Reading mutations at an antibody interface

Target, a Rho termination factor N-terminal domain-containing protein: MKVKNITNGPKGVNSVDGPVEIGPGETVDVEMSEAEVASSKRMKWFEFSGSAASASDDDQPKTAAEVLEIAKDQNVQFMTFKAAASKLLGDKTPSKKDEIIAALEDLATKP

Starting antibody Fv, heavy and light variable domains: VH: QVQLQQPGAELVKPGTSMKLSCKASGYTFDDYYIHWVKQRPGQGLEWIGMINAKNGDTKYNENFKSKATLTVDKSSSTAYMQFSSLTSEDSAVYYCVRRRIYITYREPYVDYWGQGTTLTVSS VL: DIVLTQSPASLAVSLGQRATISCRASESLAGTGFIALHWYQQKPGQPPKLLIFRASNLASGIPVRFSGSGSRTDFTLTINPVEADDVATYYCHQYAEVPYTFGSGTKLEIK

This is the structural model for those sequences.
């Protein structure tokens, strides 16, 4: 998610990795949940572009093998991949793509 | 090891243009703003403006917009403030100051000040 | 522009006593998601030194006898107890809105 501070002074947003202070007029890539995006929009300090962290399919959980296939698709955003992986890995989901892939590979090899 | 190196003193004649330098070391230059601050002898502090070292974007105090131009040279990690047509009113100490462009919650708030350049504009 | 009004302009305090320096902002500094006010100490021939950041947070290496408080428009720097090394000029500084501004300063002397 790209977040632009459109005000004349620093403003704060809540990212998935904690609070971030953004300088005036600056655009920063920030991972934010849909709830945090909605909350920050009420302040009217920011312009948002790109996708919030969200699940695109809530009807059926994906297997580790299916999530690993998402990682091979160059058109899938990291936030979409991480969200799918976190449904399988839970609160231990790593923040780096390579570490997430390794954790999913370990999970996929268990009977 | 963060350092902002400024020349100690500059003596120039009225009507000239000149460029003050602020050479940064010990950190990743393009993660930060460089701010410039003026202090006349025995006087308070005035904020001149700031420059984003990554992309060169600037914000100015309107009172200084016609007097000063801020630039960076990323290859030498140096920020510059160029004066147009100096007068005696420009005689002051000029500080460069490093501040972060964005701050995560785990980082302590720290700024670093150069030692300042004493500019004397005299005929 | 946000004007910072400091009082007093000068202050004489006995060693071991409390010094209190006031800074009043012409607009609220609370509208940033944090309080965008710093306190600086400056001795002759030196650049300003950060004492207190975001109104109340002690900067690294600063003695605990320095403290800051306040909210929105009214801020206070307290030095308790005052020591001889505290002879300096003190500035409040706002970075809530461009142009950033400083208070006019308060000279602290030992009487």
């Amino acid at each position: 998610m790209k977040v632009k501070n459109i005000t004349n002074g620093p403003k704060g947003v809540n990212s998935v990795d904690g609070p971030v202070e953004i300088g005036p007029g600056e655009t920063v890539d920030v991972e934010m949940s849909e709830a945090e995006v909605a909350s920050s929009k009420r302040m009217k300090w920011f312009e948002f572009s790109g996708s919030a962290a969200s699940a695109s399919d809530d009807d059926q959980p994906k297997t580790a093998a299916e999530v690993l296939e998402i990682a091979k698709d160059q058109n899938v955003q990291f936030m979409t991949f991480k969200a799918a992986a976190s449904k399988l890995l839970g609160d231990k989901t790593p923040s780096k793509k390579d570490e997430i892939i390794a954790a999913l590979e370990d999970l996929a090899t268990k009977p | 090891q963060v350092q902002l190196q400024q020349p100690g003193a500059e003596l120039v004649k009225p009507g000239t243009s000149m460029k003050l330098s602020c050479k940064a070391s010990g950190y990743t230059f393009d993660d930060y703003y460089i701010h410039w601050v003026k202090q006349r002898p025995g006087q308070g502090l005035e904020w001149i403006g700031m420059i984003n070292a990554k992309n060169g974007d600037t914000k100015y105090n309107e009172n200084f917009k016609s007097k000063a131009t801020l630039t960076v040279d990323k290859s030498s990690s140096t920020a510059y403030m160029q004066f147009s047509s100096l007068t005696s009113e420009d005689s002051a100490v000029y500080y460069c100051v490093r501040r972060r462009i964005y701050i995560t919650y785990r980082e302590p708030y720290v700024d670093y000040w150069g030692q300042g350049t004493t500019l004397t504009v005299s005929s | 522009d946000i004007v910072l009004t400091q009082s007093p302009a000068s202050l004489a305090v006995s060693l071991g006593q409390r010094a209190t320096i006031s800074c009043r902002a012409s607009e609220s500094l609370a509208g940033t998601g944090f309080i965008a006010l710093h306190w600086y100490q400056q001795k002759p021939g030196q650049p300003p030194k950060l004492l207190i950041f975001r109104a109340s947070n002690l900067a690294s290496g600063i003695p605990v006898r320095f403290s800051g408080s306040g909210s929105r428009t009214d801020f206070t720097l307290t030095i308790n107890p005052v020591e001889a090394d505290d002879v300096a000029t003190y500035y409040c500084h706002q970075y809530a809105e461009v142009p950033y501004t400083f208070g006019s300063g308060t000279k602290l002397e030992i009487k």

The starting antibody meets the target's strands around Gly12 and Glu21, the loops carrying Pro10 and Pro24, and Glu26. Residues marked heavy or light are the antibody's, numbered sequentially along each chain; all others are the target's. Every structure and binding outcome here is computed, not measured. Each candidate is compared with the working design, the best one so far.

Q: What is the predicted effect of heavy Y33F with light E97K on binding?

A: Negative. Heavy Tyr33 in CDR-H1 lies against Gly23 and Glu26, hydrogen-bonding to the latter, while light Glu97 grazes Asn8 and Gly9. The mutations remove a hydroxyl and reverse a charge, but the candidate has no reliable pose to show which matters.

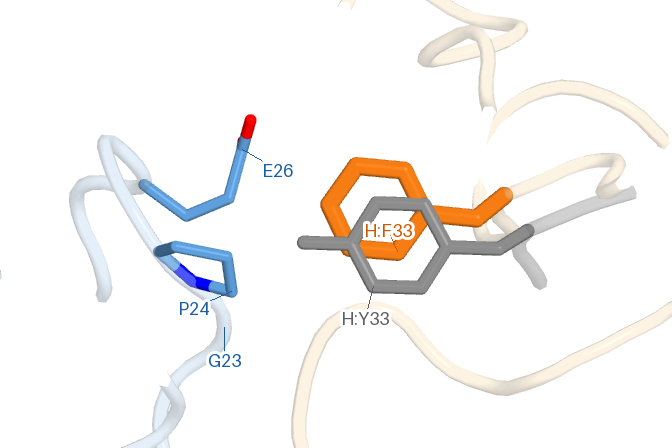
Heavy Y33F near target Gly23, Pro24 and Glu26, with the old side chain gray, the new one orange and target residues blue. The close-ups each come from a single predicted structure, whose polar contacts are dashed; the text goes by what most predictions agree on, which may be fewer bonds.

Q: Give a verdict on heavy I103L with light F34D: tighter, looser or the same predicted binding?

A: Much looser. Heavy Ile103 in CDR-H3 pairs backbones with Glu21, and light Phe34 in CDR-L1 covers Pro10, Lys11 and Glu21. The candidate's placement is uncertain, but trading that ring for an acid beside a glutamate is plausibly costly.

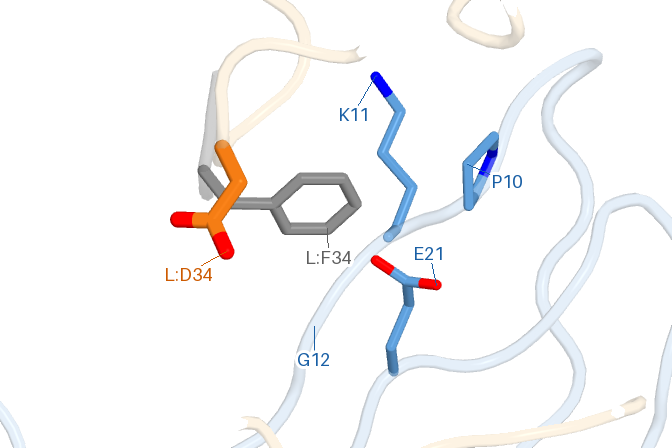
Light F34D near target Pro10, Lys11 and Glu21.

Q: Would heavy Y102P with light Y95G be a gain or a loss for modelled binding?

A: A large loss. Heavy Tyr102 only brushes Val20 to Ile22, but both its neighbours hydrogen-bond to the target's backbone, a pairing proline might distort. Glycine also removes the light Tyr95 ring from Pro10. Without a trustworthy pose, both explanations remain guesses.

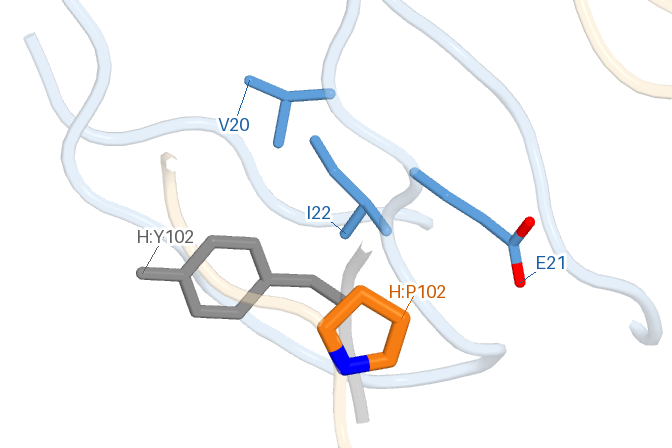
Heavy Y102P beside target Val20, Glu21 and Ile22.

Q: Would you expect heavy Y102R with light G33L to destabilise the complex?

A: No, predicted stability stays about the same. Heavy Arg102 rests on Val20 and Val28, and light Leu33 reaches Gly12, Val13 and Asn14, where glycine had no steady contact. Heavy Tyr105 loses Gly18, however. The extra packing brings no clear benefit, and the working design stays.

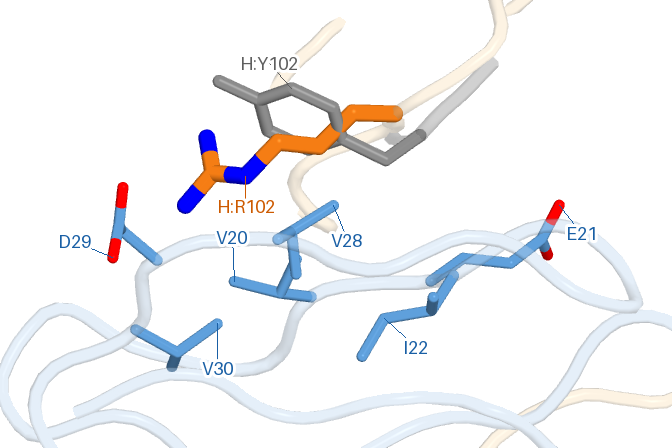
Heavy Y102R near target Val20, Ile22 and Val28.

Q: Does the candidate with heavy Y33F and Y102F plus light G33Y and Y95V improve on the working design?

A: No, predicted binding declines. Heavy Phe102 meets Val20 and Val28, and light Tyr33 spans Gly12 to Asn14 and Pro19. But heavy Phe33 cannot hydrogen-bond to Glu26, light Val95 hardly reaches Pro10, and light Phe34 shifts from Pro10 and Lys11 toward Pro19 and Val20. Uncovering Pro10 may contribute, though no single mutation can be blamed.

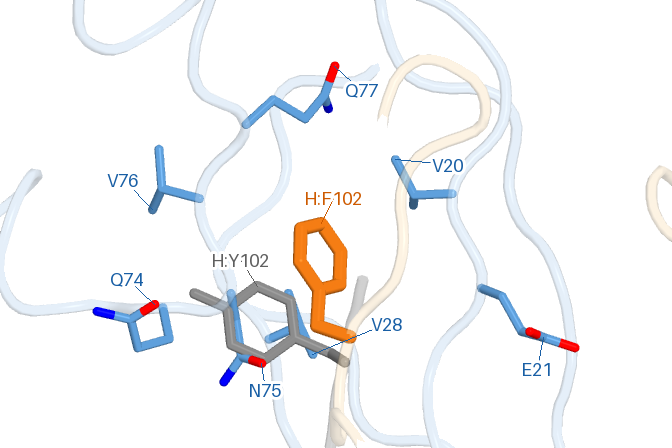
Heavy Y102F near target Val20, Glu21 and Val28, with the old binder laid onto the new pose.

Q: Is the candidate with light A96V and Y100S predicted to bind more strongly?

A: No, it appears to bind more weakly. In CDR-L3, light Val96 skims the Pro10 loop much as alanine did, while light Ser100 gives up tyrosine's faint contact with Pro10 and Pro24. Such small contact changes do not readily explain the decline.

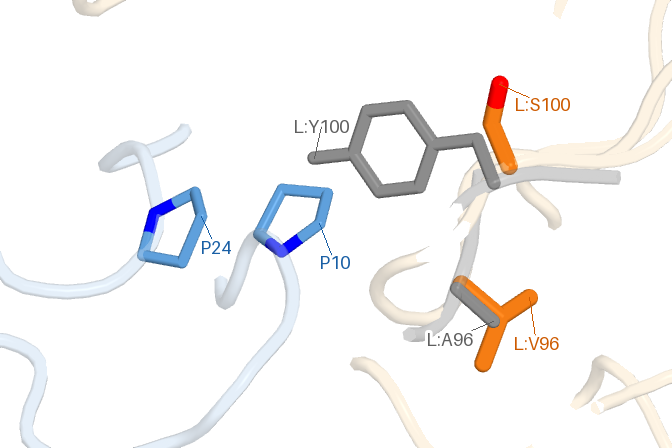
Light A96V and Y100S near target Pro10 and Pro24.

Q: What is the computed effect on binding of heavy Y33H with light T32L?

A: Negative. The mutations shorten the side chain that hydrogen-bonds to Glu26 and enlarge light Thr32, whose backbone bonds to Gly12. Either could disturb the fit, but no dependable pose emerges.

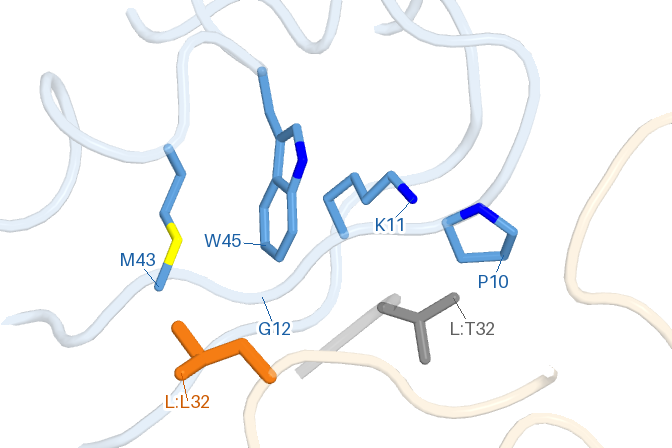
Light T32L near target Gly12, Met43 and Trp45, with the variant laid onto the earlier design's pose.

Q: Do light F34W, R54S, Y95G and Y100I make modelled binding tighter, looser or the same?

A: Far looser. Serine cannot keep the salt bridge from light Arg54 in CDR-L2 to Glu21, and the rings near Pro10 are enlarged (light Phe34) or removed (light Tyr95 and Tyr100). The pose is unresolved, so the cost cannot be divided among them.

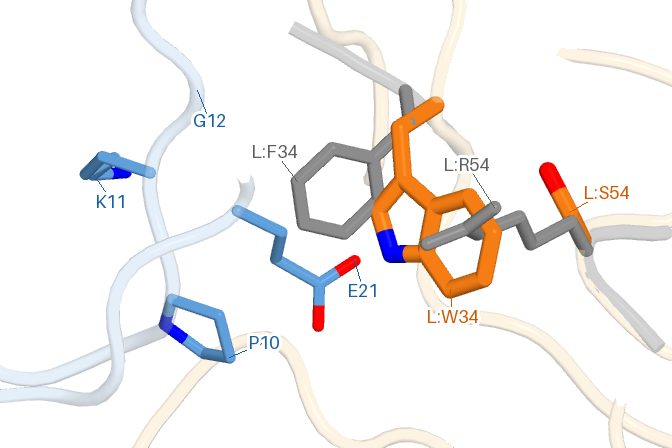
Light F34W and R54S near target Pro10, Lys11 and Glu21, with the variant laid onto the earlier design's pose.

Q: Is heavy T104V with light F34P a predicted gain or loss?

A: A loss. Heavy Val104 adds only a faint touch on Val20 to threonine's on Pro19. Light Pro34 loses the ring's hold on Pro10, Lys11 and Glu21, and the light Arg54 salt bridge disappears too. This suggests the ring helps organise the surroundings of Glu21.

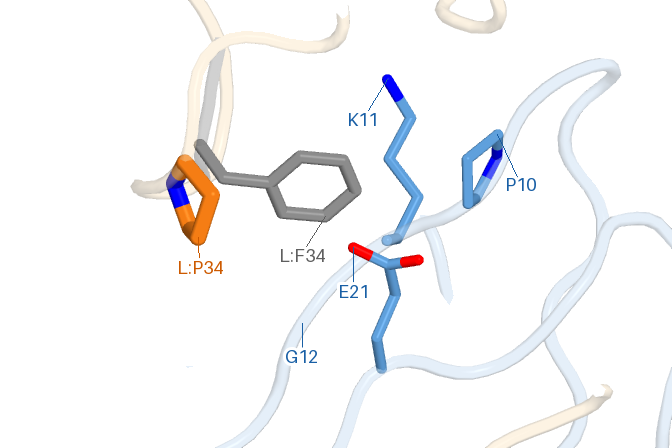
Light F34P near target Pro10, Lys11 and Glu21.

Q: Should heavy Y105P with light G33F be expected to destabilise the complex?

A: No, the complex is likely stabilised, and this becomes the working design. Heavy Pro105 still sits on Gly18 and Pro19 but, lacking an amide hydrogen, drops the backbone bond to Pro19. Light Phe33 covers Gly12, Val13, Asn14 and Pro19, which glycine left free. That packing may help, yet leucine and tyrosine reach similar ground in candidates that do not improve, so the credit belongs to the pair.

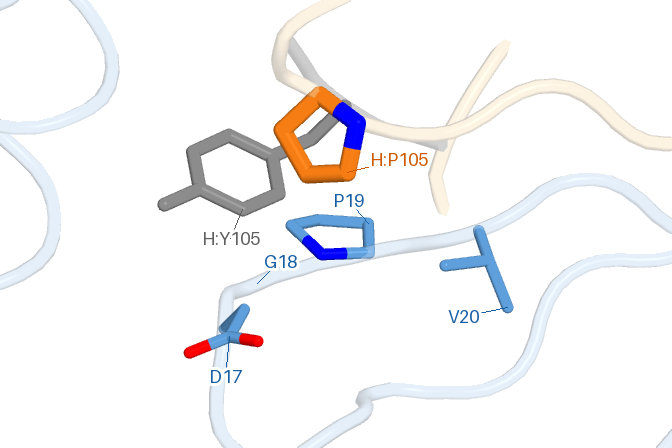
Heavy Y105P near target Gly18 and Pro19, with the old binder laid onto the new pose.

Q: Compared with the working design, does light G31I with T32A improve binding?

A: Yes, predicted binding improves, and both mutations are kept. Where glycine made no lasting contact, light Ile31 nestles against Pro10, Lys11 and Glu21 and bonds backbone to backbone with Gly12. Light Thr32 had been resting on Met43; alanine meets Gly12 and Trp45 instead. Light Phe34 moves from Pro10 and Lys11 to Gly12, Pro19 and Val20, so CDR-L1 seems to reseat with fuller nonpolar coverage.

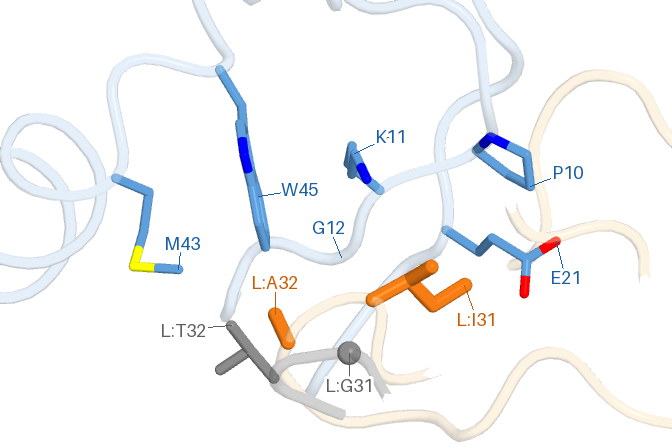
Light G31I and T32A near target Pro10, Gly12, Glu21 and Trp45.

Q: Is the candidate with heavy I101R and light A96G predicted to bind more strongly?

A: No, it appears comparable and is not adopted. Heavy Arg101 keeps isoleucine's backbone bond to Gly23 and packing on Glu26, adding a salt bridge to that acid. Light Gly96 stays marginal. Heavy Tyr33 and Lys59 gain hydrogen bonds to the Pro24 backbone and Asn8, respectively, but heavy Tyr102 leaves Val20, Ile22 and Val30, perhaps cancelling the benefit.

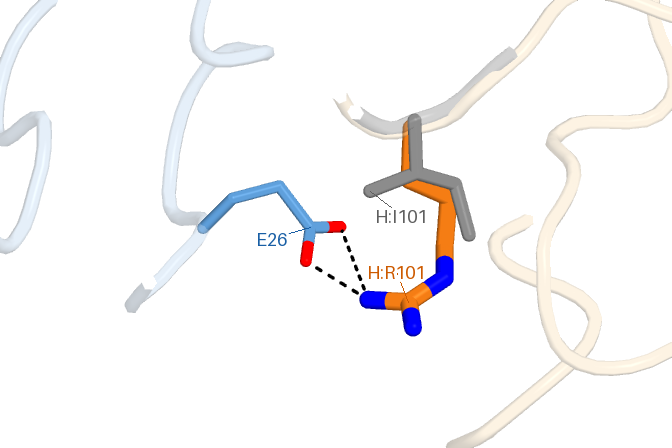
Heavy I101R beside target Glu26.

Q: What is the predicted effect of heavy Y33F, I101R and I103Y with light A96G?

A: Positive, and all four enter the working design. Heavy Arg101 again bridges to Glu26, with light Gly96 still peripheral. Heavy Phe33 gives up the Glu26 hydrogen bond and trades Gly23 for Pro24, while heavy Tyr103 keeps isoleucine's backbone bond and packing at Glu21. Only Y33F and I103Y distinguish this from the previous candidate, so one or both tip the balance. Possibly the arginine makes the hydroxyl dispensable.

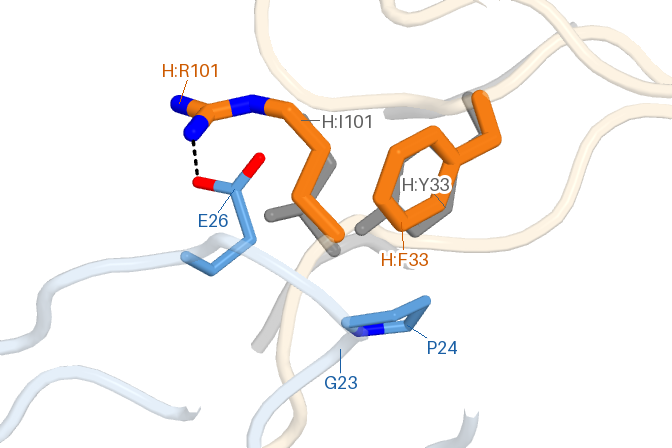
Heavy I101R and Y33F near target Gly23, Pro24 and Glu26.

Q: For heavy Y109V with light F34E, is computed binding tighter, looser or the same?

A: Much looser. Heavy Val109 loses tyrosine's slight touch on Glu21, and light Glu34 abandons Gly12, Pro19, Val20 and Glu21. Light Ile31 also lets go of Lys11, and light Ala32 of Trp45. An acid probably suits this largely nonpolar patch beside Glu21 poorly.

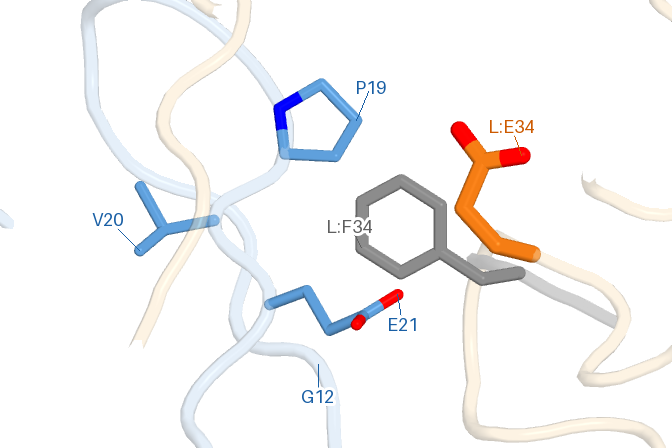
Light F34E near target Gly12, Pro19, Val20 and Glu21.

Q: Would heavy N52S with light I31N, F34I and G96K be a predicted gain or loss?

A: A large loss. Heavy Ser52 preserves the hydrogen bond to Glu26, and light Lys96 only grazes the target. Light Asn31 bonds to the Pro10 backbone but loses the Gly12 bond and the packing on Pro10 and Glu21. Light Ile34 retreats from Gly12, Pro19 and Val20 to Pro10 and Lys11. Undoing the CDR-L1 fit is a plausible cause.

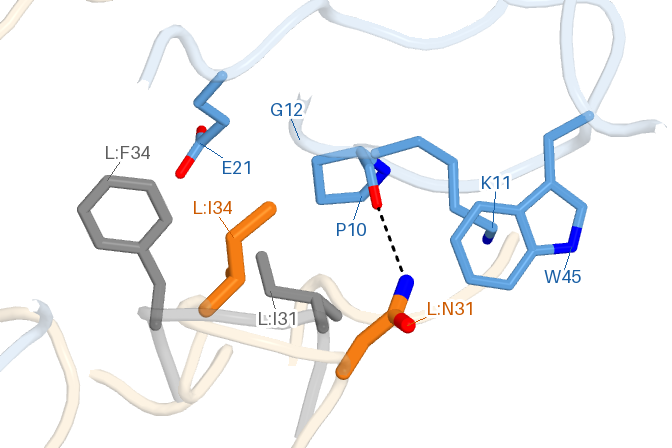
Light F34I and I31N near target Pro10, Lys11, Gly12 and Glu21, with the old binder laid onto the new pose.

Q: Would you expect light F33G with Y95R to destabilise the complex?

A: Yes, it is likely destabilised substantially. Light Gly33 vacates Gly12 to Asn14 and scarcely meets Pro19, while light Arg95 loses tyrosine's firm contact with Pro10. Light Ile31 also loses Pro10 and its Gly12 bond, suggesting that these residues support one another.

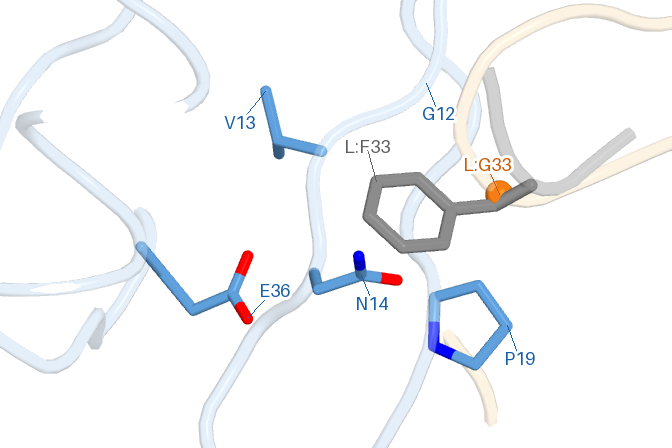
Light F33G near target Gly12, Val13, Asn14 and Pro19.

The best design overall carries heavy Y33F, I101R, I103Y and Y105P with light G31I, T32A, G33F and A96G. It has a confidently modelled interface and is predicted to bind far better than the start.

Final sequence: VH: QVQLQQPGAELVKPGTSMKLSCKASGYTFDDYFIHWVKQRPGQGLEWIGMINAKNGDTKYNENFKSKATLTVDKSSSTAYMQFSSLTSEDSAVYYCVRRRRYYTPREPYVDYWGQGTTLTVSS VL: DIVLTQSPASLAVSLGQRATISCRASESLAIAFFIALHWYQQKPGQPPKLLIFRASNLASGIPVRFSGSGSRTDFTLTINPVEADDVATYYCHQYGEVPYTFGSGTKLEIK

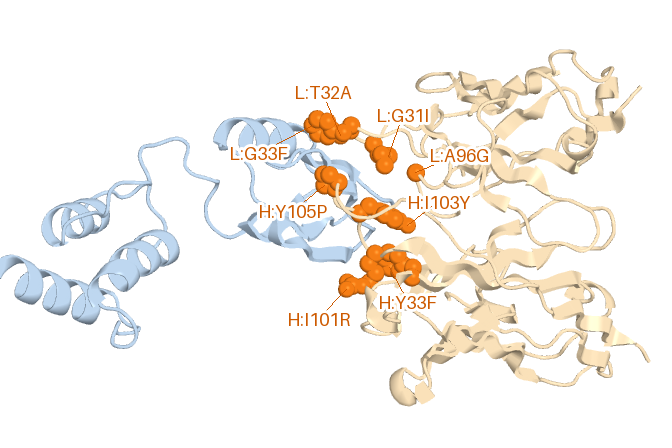
The whole final complex, with the target pale blue, the binder pale orange and side chains that differ from the start as orange spheres.

The predictions favor nonpolar coverage of Pro10 to Asn14 and Pro19 to Glu21: isoleucine at light 31, small alanine at light 32, phenylalanines at light 33 and 34, and tyrosine at light 95. They favor retaining backbone bonds from heavy 101 and 103 to Gly23 and Glu21, and from light 31 and 98 to Gly12 and Asn8, with proline at heavy 105 against Pro19. In the best combination, arginines at light 54 and heavy 101 answer Glu21 and Glu26, heavy Asn52 hydrogen-bonds to Glu26, and rings at heavy 33 and 103 lie on Pro24 and Glu21.

The predictions argue against replacing light Phe34, especially with an acid, or light Tyr95, though these changes always come with others. They also caution against trusting an added contact or salt bridge when packing is lost elsewhere.